Side-chain preferences of a nanobody designed against a PemK/MazF family toxin

The surface covered by this nanobody (VHH) centres on a helical stretch near the C-terminus of its target, a PemK/MazF family toxin from a type II toxin-antitoxin system. Alanines along this stretch lie among larger valine, lysine and phenylalanine side chains, and neighbouring strands and loops complete a largely nonpolar patch.

Target sequence: MRWWPEPTAGEIVWCHFPDNIHPKPKPRPGLIVSTKEDDEGMTFVSVAYGTSQKTDRLYSGEFRIAKSEHPAAYNSAGLSYDTKFDLRNVLELPFNDAYFSVPPHAPHGQLPKLGTLHPSMVKIAATAFAAASK

Starting nanobody sequence: EVQLVESGGGVVQPGGSLRLSCAASGSMDGLVFVYWYRQAAGIERELIATITSGGIPDYVDSVKGRFTISRDNSENTMYLQMNSLRAEDTGLYYCAALLLRGGQFKMYWGQGTLVTVSS

Here is the predicted structure of the unmutated complex.
């Protein structure tokens, strides 16, 4: 199944990150860092894992969006909890309902979208991404 | 393999403008961020501007409102428009690109273009 409109880098999405245990793990915020299409026109997204756990501690390659620090970015991303993204934990997934679902209250209609990375966070994210590169 | 080549540097008076270009050769598939760094003599290279592959820019405070980072519609050339230049902006300017390939982030660097702001 195909989602409209097409996803773009910088969107925060509701993603069922695969694990080796559950058929469809509980969804979490994911940050789309890049997109591509395969030869058959299927859209794939590379998505950084988001978690509300231990957001007071950032390791190399992580950044957080916290309501007290960046309220506009928190709201723009559509977050319900302070969230950190682990840029060393990125998966390439087909952009379909196997891995994505509409978030609670459908803030963007029938799209698996929570929000968008606010410009005020872009430098912080870019620095964390550069630290994750080797 | 990606190669980045900066151009557009030169000598300019305070208050002047320059437009730096960063031409990429090779595939930019997996592009995550484009960066512009600058390095003044005797100090560490500093990030000054960045843009997501989706077109969202950000800047350090010292250049915000004066510099604009952008990408060409052809997606192989990145720009830094530099307005209201000051002597403190003198330095070697580097573009860099972060790509996600094979599950790994890799940073590619240009060789730099010199900007001199002098009266």
């Amino acid at each position: 199944m195909r989602w409209w409109p097409e996803p773009t880098a910088g969107e925060i999405v509701w993603c069922h990150f695969p694990d080796n245990i559950h058929p469809k793990p509980k969804p979490r915020p994911g940050l789309i860092v890049s997109t591509k299409e395969d030869d058959e026109g299927m859209t794939f997204v590379s998505v950084a894992y988001g978690t509300s756990q231990k957001t007071d501690r950032l390791y190399s390659g992580e950044f957080r969006i916290a309501k007290s620090e960046h309220p506009a970015a928190y709201n723009s991303a559509g977050l319900s909890y302070d969230t950190k993204f682990d840029l060393r934990n990125v998966l390439e997934l087909p952009f379909n309902d196997a891995y994505f679902s509409v978030p609670p209250h459908a803030p963007h209609g029938q799209l698996p979208k929570l929000g968008t990375l606010h410009p005020s966070m872009v430098k912080i994210a870019a620095t964390a991404f550069a630290a994750a590169s080797k | 393999e990606v190669q980045l080549v900066e151009s557009g540097g030169g000598v300019v008076q305070p208050g002047g403008s320059l437009r730096l270009s960063c031409a990429a050769s090779g595939s930019m598939d997996g592009l995550v961020f484009v960066y512009w760094y600058r390095q003044a003599a005797g100090i560490e290279r500093e990030l000054i501007a960045t843009i997501t592959s989706g077109g969202i820019p950000d800047y350090v405070d010292s250049v915000k409102g004066r510099f604009t980072i952008s990408r060409d519609n052809s997606e192989n050339t990145m720009y830094l428009q530099m307005n209201s230049l000051r002597a403190e902006d003198t330095g070697l300017y580097y573009c860099a690109a972060l790509l996600l390939r094979g599950g790994q982030f890799k940073m590619y660097w240009g060789q730099g273009t010199l900007v001199t702001v002098s009266s």

Residues are numbered sequentially along each chain, without an antibody numbering scheme. All structures and effects on binding are computed rather than measured, and may be mistaken. Each variant makes one edit to the current lead, which at first is the starting nanobody.

1. Y35N, in CDR1, ranks far worse than the starting design. The binder's Tyr35 lies against target Ala126 and Ala130 and forms a hydrogen bond to the backbone of Ala126. With asparagine, the nanobody cannot be placed reliably on the target. The shorter side chain probably can neither reach that backbone nor cover the alanines as a ring does.

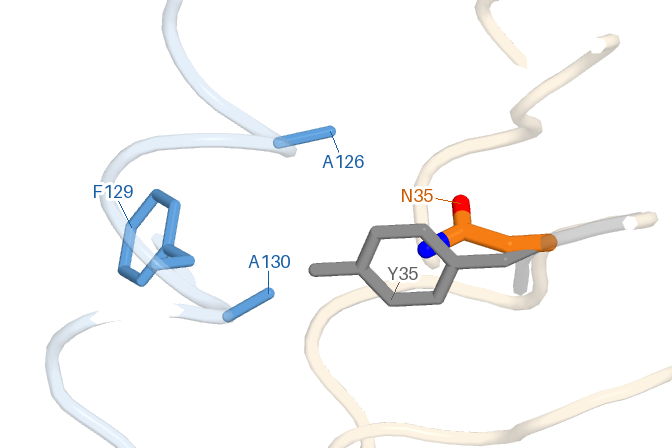
Y35N laid onto the earlier pose beside target Ala126, Phe129 and Ala130, with the old side chain gray, the new one orange and target residues blue. These views use one predicted model apiece and draw its polar contacts as dashes; the discussion ignores those that don't recur across predictions.

2. L98G, in CDR3, outperforms the starting design in silico by a wide margin and becomes the current lead. Leucine rests against target Phe129, which glycine only grazes. Elsewhere, binder Val32 gains contact with target Val33, and binder Leu100 takes over from Phe105 against target Val90. Removing the side chain may relieve crowding and let the surrounding loops settle around the target's aromatic ring.

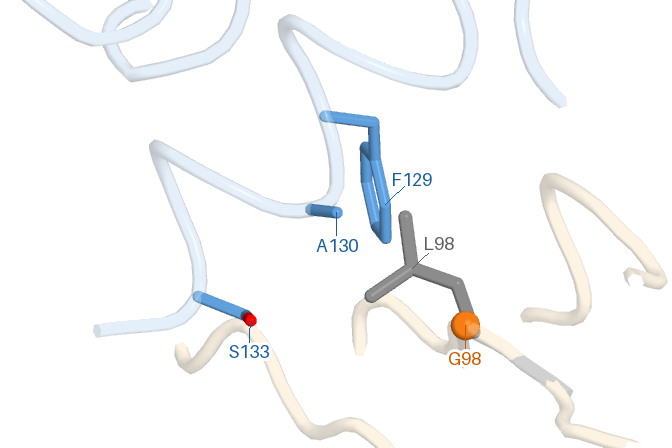
L98G with target Phe129, Ala130 and Ser133.

3. L99P, at the next CDR3 position, ranks far below the current lead. The leucine makes only marginal contact with target Phe129, yet the proline variant yields no dependable model of the complex. Lost contact hardly explains this. More likely, proline's restricted geometry and missing amide hydrogen disturb the shape of the loop.

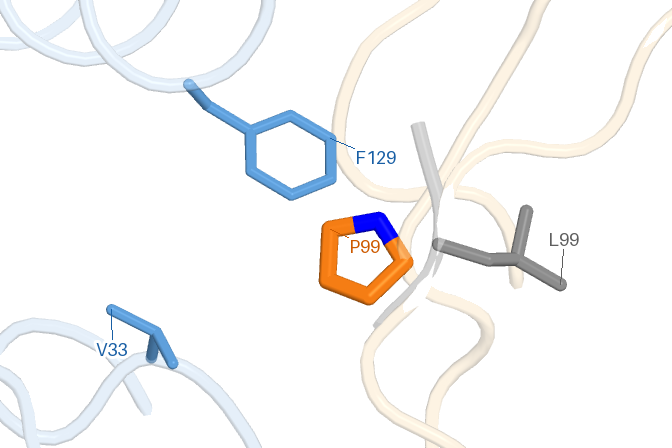
L99P near target Val33 and Phe129.

4. With I56L, in CDR2, the ranking is essentially unchanged, and the lead keeps isoleucine. Both isomers sit against target Pro119 and Val122, suggesting that either aliphatic shape suits this nonpolar spot. Binder Phe105 regains contact with target Val90, without evident benefit.

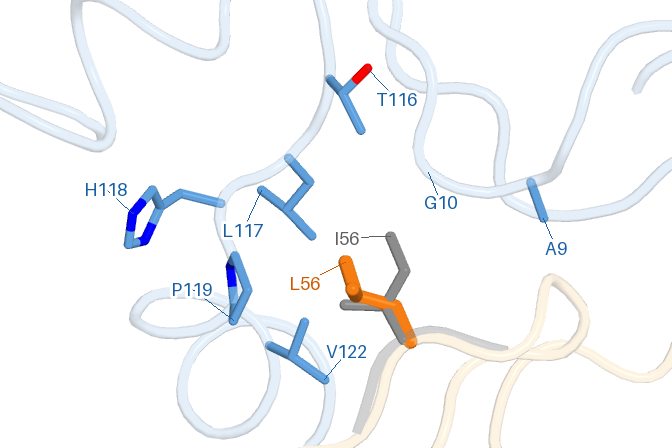
I56L among target residues including Leu117, Pro119 and Val122.

5. Y35R underperforms the current lead severely in silico. No trustworthy arrangement emerges to replace tyrosine's hydrogen bond and its packing over target Ala126 and Ala130. Arginine is long and can donate hydrogen bonds, but it is also flexible and charged. Taken with Y35N, the result suggests that this alanine-rich surface prefers a neutral aromatic ring.

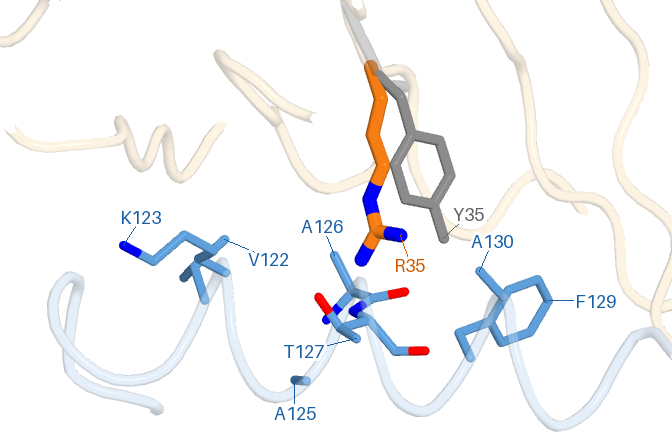
Y35R laid onto the earlier pose, with target residues including Lys123, Ala126 and Ala130.

6. The CDR2 edit T50D ranks far worse than the lead. Binder Thr50 nestles against target Val122, Lys123 and Ala126, whereas the position of the aspartate variant on the target is uncertain. Although a nearby lysine might seem to invite an acid, the cost of stripping water from a carboxylate beside valine and alanine probably outweighs any attraction.

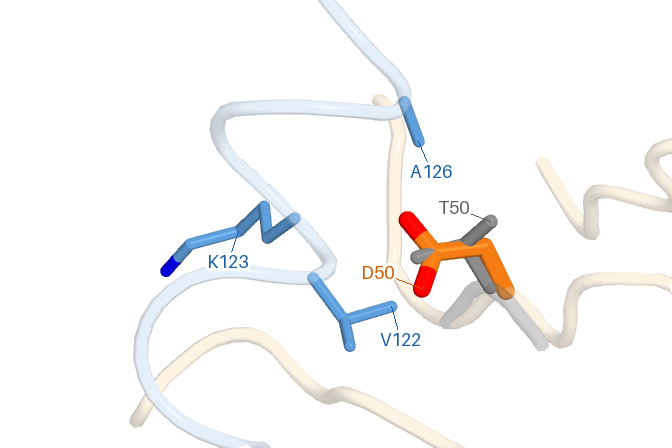
T50D laid onto the earlier pose beside target Val122, Lys123 and Ala126.

7. F105W, in CDR3, falls far behind in the ranking. In the current lead, Phe105 spans target Leu87, Arg88, Ala132 and Ser133, but with tryptophan the complex is no longer predicted with confidence. Since both residues are aromatic, the likelier difficulty is fitting the larger indole between the target's loop and the end of its helix.

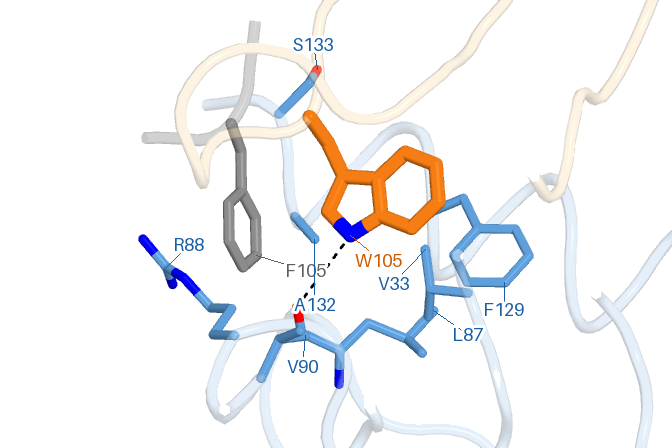
F105W with target residues including Leu87, Arg88, Ala132 and Ser133.

8. I56F underperforms heavily in silico. Where isoleucine fits against target Pro119 and Val122, phenylalanine merely brushes Ala9 and Val122, and binder Ser53 loses its hydrogen bond to the backbone of target Val33. Because leucine is tolerated here, the bulk and rigidity of the ring seem to be what unsettles CDR2.

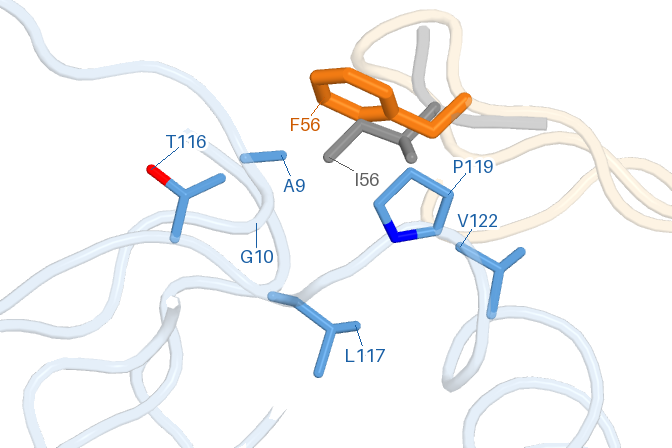
I56F with target residues including Ala9, Pro119 and Val122.

9. T50L ranks much worse than the current lead. Leucine keeps threonine's contacts with target Lys123 and Ala126 but loses Val122. The disturbance spreads along CDR2: binder Thr52 leaves target Val122, binder Ile56 leaves target Pro119, and the hydrogen bond from binder Ser53 disappears. A new contact between binder Met107 and target Ser133 does not compensate. Together with T50D, this suggests that position 50 needs a residue both small and uncharged.

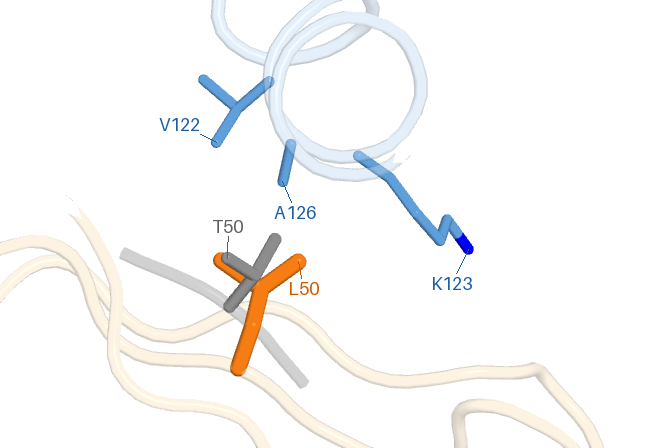
T50L beside target Val122, Lys123 and Ala126.

10. G54K, also in CDR2, brings a large drop in rank. Glycine just skims target Thr8 and Ala9, and the lysine variant has no reliably modelled binding mode. Added length, positive charge or reduced backbone freedom could each be responsible, and the contacts do not distinguish among them.

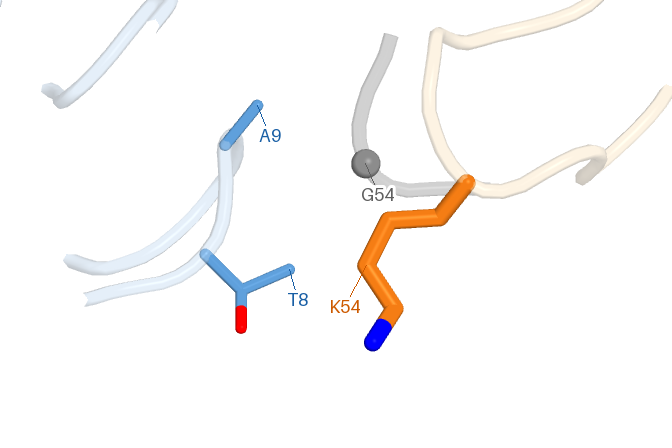
G54K near target Thr8 and Ala9.

11. P57A, in CDR2, ranks better and joins L98G in the current lead. Proline has only glancing contact with target Pro119 and Val122, and alanine with Pro119 alone, while the distant binder Phe105 picks up target Val90. That same contact brings no benefit in I56L, so the contacts leave the improvement unexplained. A less constrained backbone may help the neighbouring binder residues Ile56 and Asp58 sit against the target.

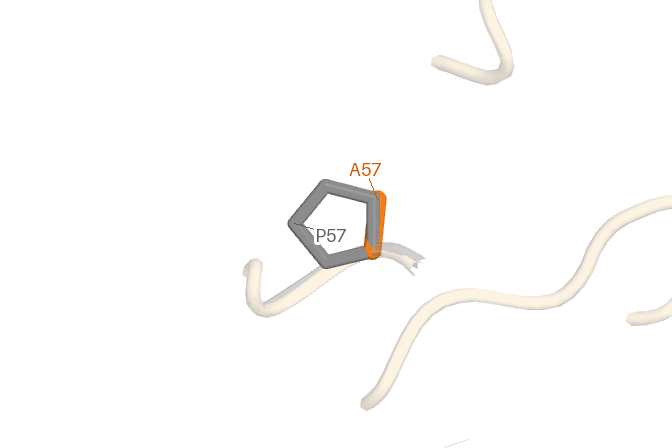
P57A, with no target residue close enough to be drawn.

12. F105P outperforms the lead in silico and is carried forward with L98G and P57A. Proline retains phenylalanine's contacts with target Phe129, Ala132 and Ser133 while giving up Leu87, Arg88 and Val90. In CDR1, the backbone of binder Leu31 gains a hydrogen bond to target Ser34. A compact side chain may fit the end of the helix more comfortably, consistent with the poor showing of tryptophan.

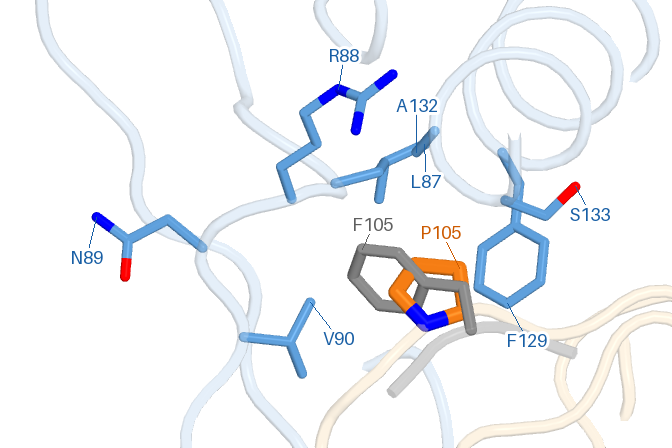
F105P with target residues including Leu87, Val90, Phe129, Ala132 and Ser133.

13. G54Q ranks level with the current lead and is not adopted. Glutamine makes fuller contact with target Ala9 than glycine does, but the hydrogen bonds from binder Leu31 and Ser53 are lost, as is the contact of framework Val60 with target Lys123. These changes may cancel. Since a sizeable side chain is tolerated here, lysine's charge becomes the more plausible problem in G54K, although that edit is made on an earlier lead.

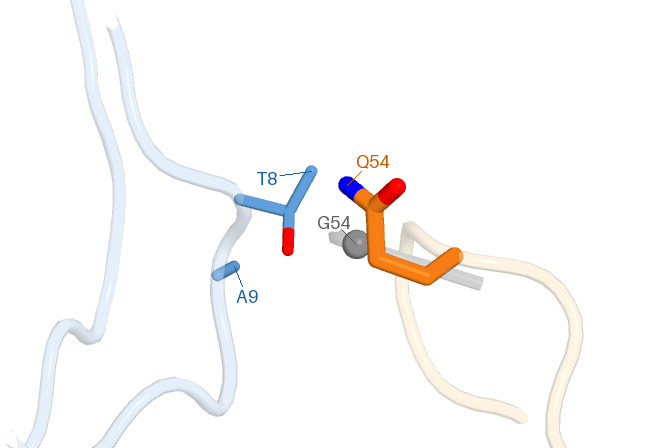
G54Q beside target Thr8 and Ala9.

14. The CDR1 edit L31Q makes no appreciable difference to the ranking, so leucine stays. The backbone hydrogen bond to target Ser34 gives way to faint contact with target Val33 and Ser34, and binder Met107 parts from target Ser133. Neither the leucine side chain nor that hydrogen bond appears to contribute much.

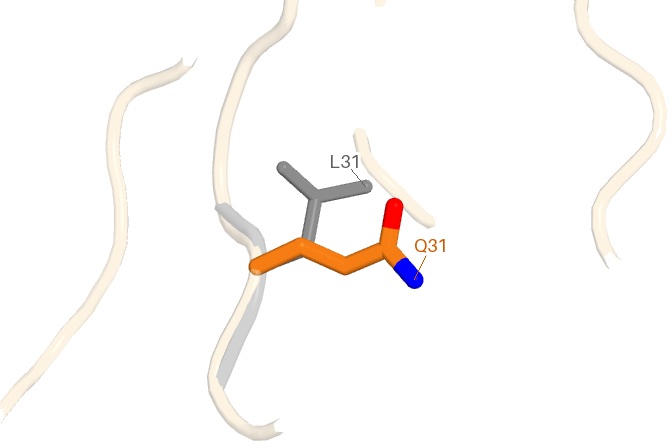
L31Q, with no target residue within drawing distance.

15. P105H performs on a par with the lead in silico, and proline is retained. Histidine keeps the contacts with target Phe129, Ala132 and Ser133, reaches Arg88 and forms a hydrogen bond to the backbone of Leu87. Meanwhile, binder Leu31 loses its hydrogen bond and binder Met107 its contact with target Ser133. A small polar ring thus seems acceptable here, without offering a net gain.

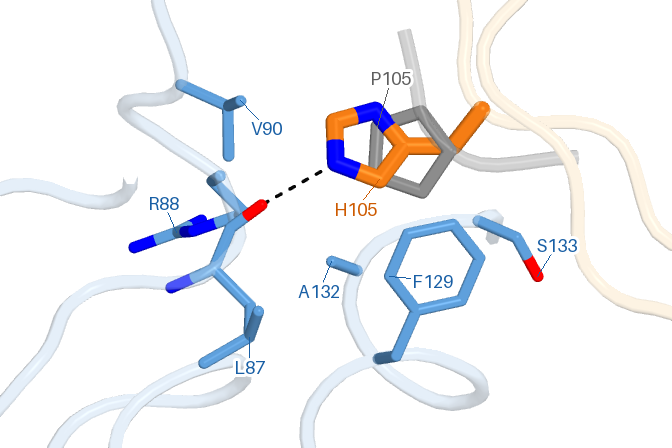
P105H with target residues including Leu87, Arg88, Phe129 and Ser133.

16. G98Y ranks far worse than the current lead. Unlike glycine, tyrosine presses against target Phe129 and Ser133 and forms a hydrogen bond to the backbone of Phe129. However, binder Leu100 loses target Val90, binder Pro105 loses target Ala132, and binder Leu31 loses its hydrogen bond. The ring appears to act as a wedge, making its own contacts at the expense of the surrounding fit.

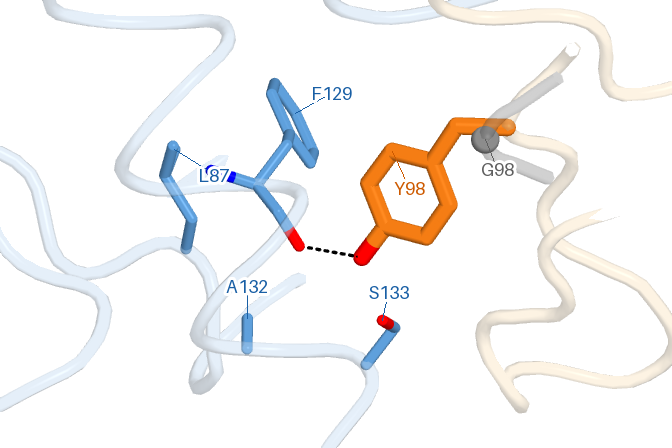
G98Y with target Leu87, Phe129, Ala132 and Ser133.

17. P105L leaves the ranking about where it is, and the lead is unchanged. Leucine adds target Leu87 and Arg88 to proline's contacts and makes a main-chain hydrogen bond with the backbone of target Lys134. Binder Ile56 gains target Leu117 and binder Met107 gains target Phe129, while binder Leu100 loses Phe129 and the bond from binder Leu31 disappears. Proline, histidine and leucine therefore seem to be comparable ways of occupying this site.

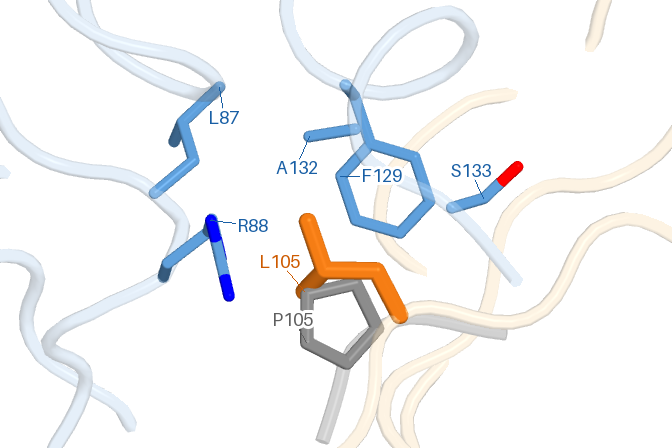
P105L with target Leu87, Arg88, Phe129, Ala132 and Ser133.

18. G98V underperforms the current lead in silico, so glycine remains. Valine restores direct packing against target Phe129, and binder Pro105 gains a backbone hydrogen bond with target Lys134. In exchange, binder Val60, Leu100 and Met107 lose contact with target Lys123, Phe129 and Ser133, respectively. The penalty is smaller than for tyrosine, as expected if bulk at this position crowds the interface.

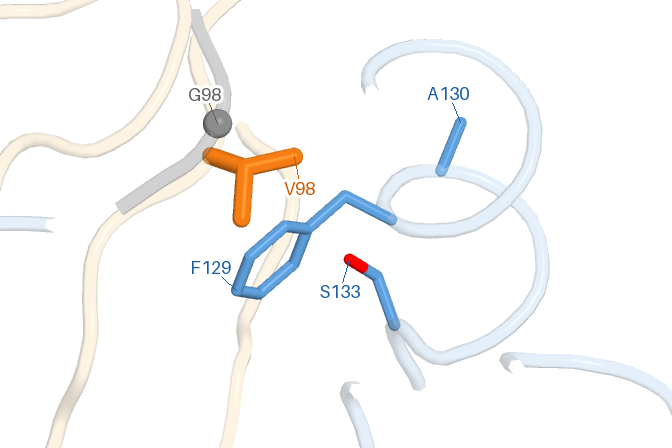
G98V beside target Phe129, Ala130 and Ser133.

The best design overall is variant 12, L98G/P57A/F105P, which ranks far better than the starting nanobody and has a confidently predicted interface.

Final nanobody sequence: EVQLVESGGGVVQPGGSLRLSCAASGSMDGLVFVYWYRQAAGIERELIATITSGGIADYVDSVKGRFTISRDNSENTMYLQMNSLRAEDTGLYYCAAGLLRGGQPKMYWGQGTLVTVSS

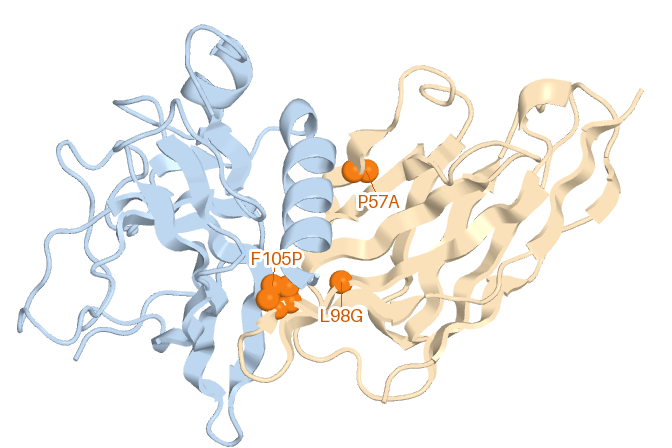
The whole final complex, with the target pale blue, the binder pale orange and the side chains changed by L98G/P57A/F105P as orange spheres.

The predictions favor a binder that fits closely along the target from Pro119 to Ser133. In CDR1, Val32 and Phe33 meet target Phe129, and Tyr35 covers target Ala126 and Ala130, where an aromatic ring able to bond to the backbone appears best suited. In CDR2, Thr50, Thr52, Ile56 and Asp58 gather around target Val122, with a small neutral residue preferred at binder position 50 and a medium aliphatic one at 56. In CDR3, Leu100, Pro105 and Met107 cover the end of the helix. Binder positions 32, 33, 52, 58, 100 and 107 are never varied, so their roles rest on modelled contacts alone.

Elsewhere in the binder, the predictions favor glycine at 98, alanine over proline at 57, and proline, histidine or leucine over the larger aromatics at 105, while glutamine is tolerated at 31 and 54. They disfavor asparagine or arginine at 35, aspartate or leucine at 50, lysine at 54, phenylalanine at 56, added bulk at 98, proline at 99 and tryptophan at 105. On this surface, better predicted binding seems to depend less on any one side chain making more contacts than on leaving room for all three loops to fit together.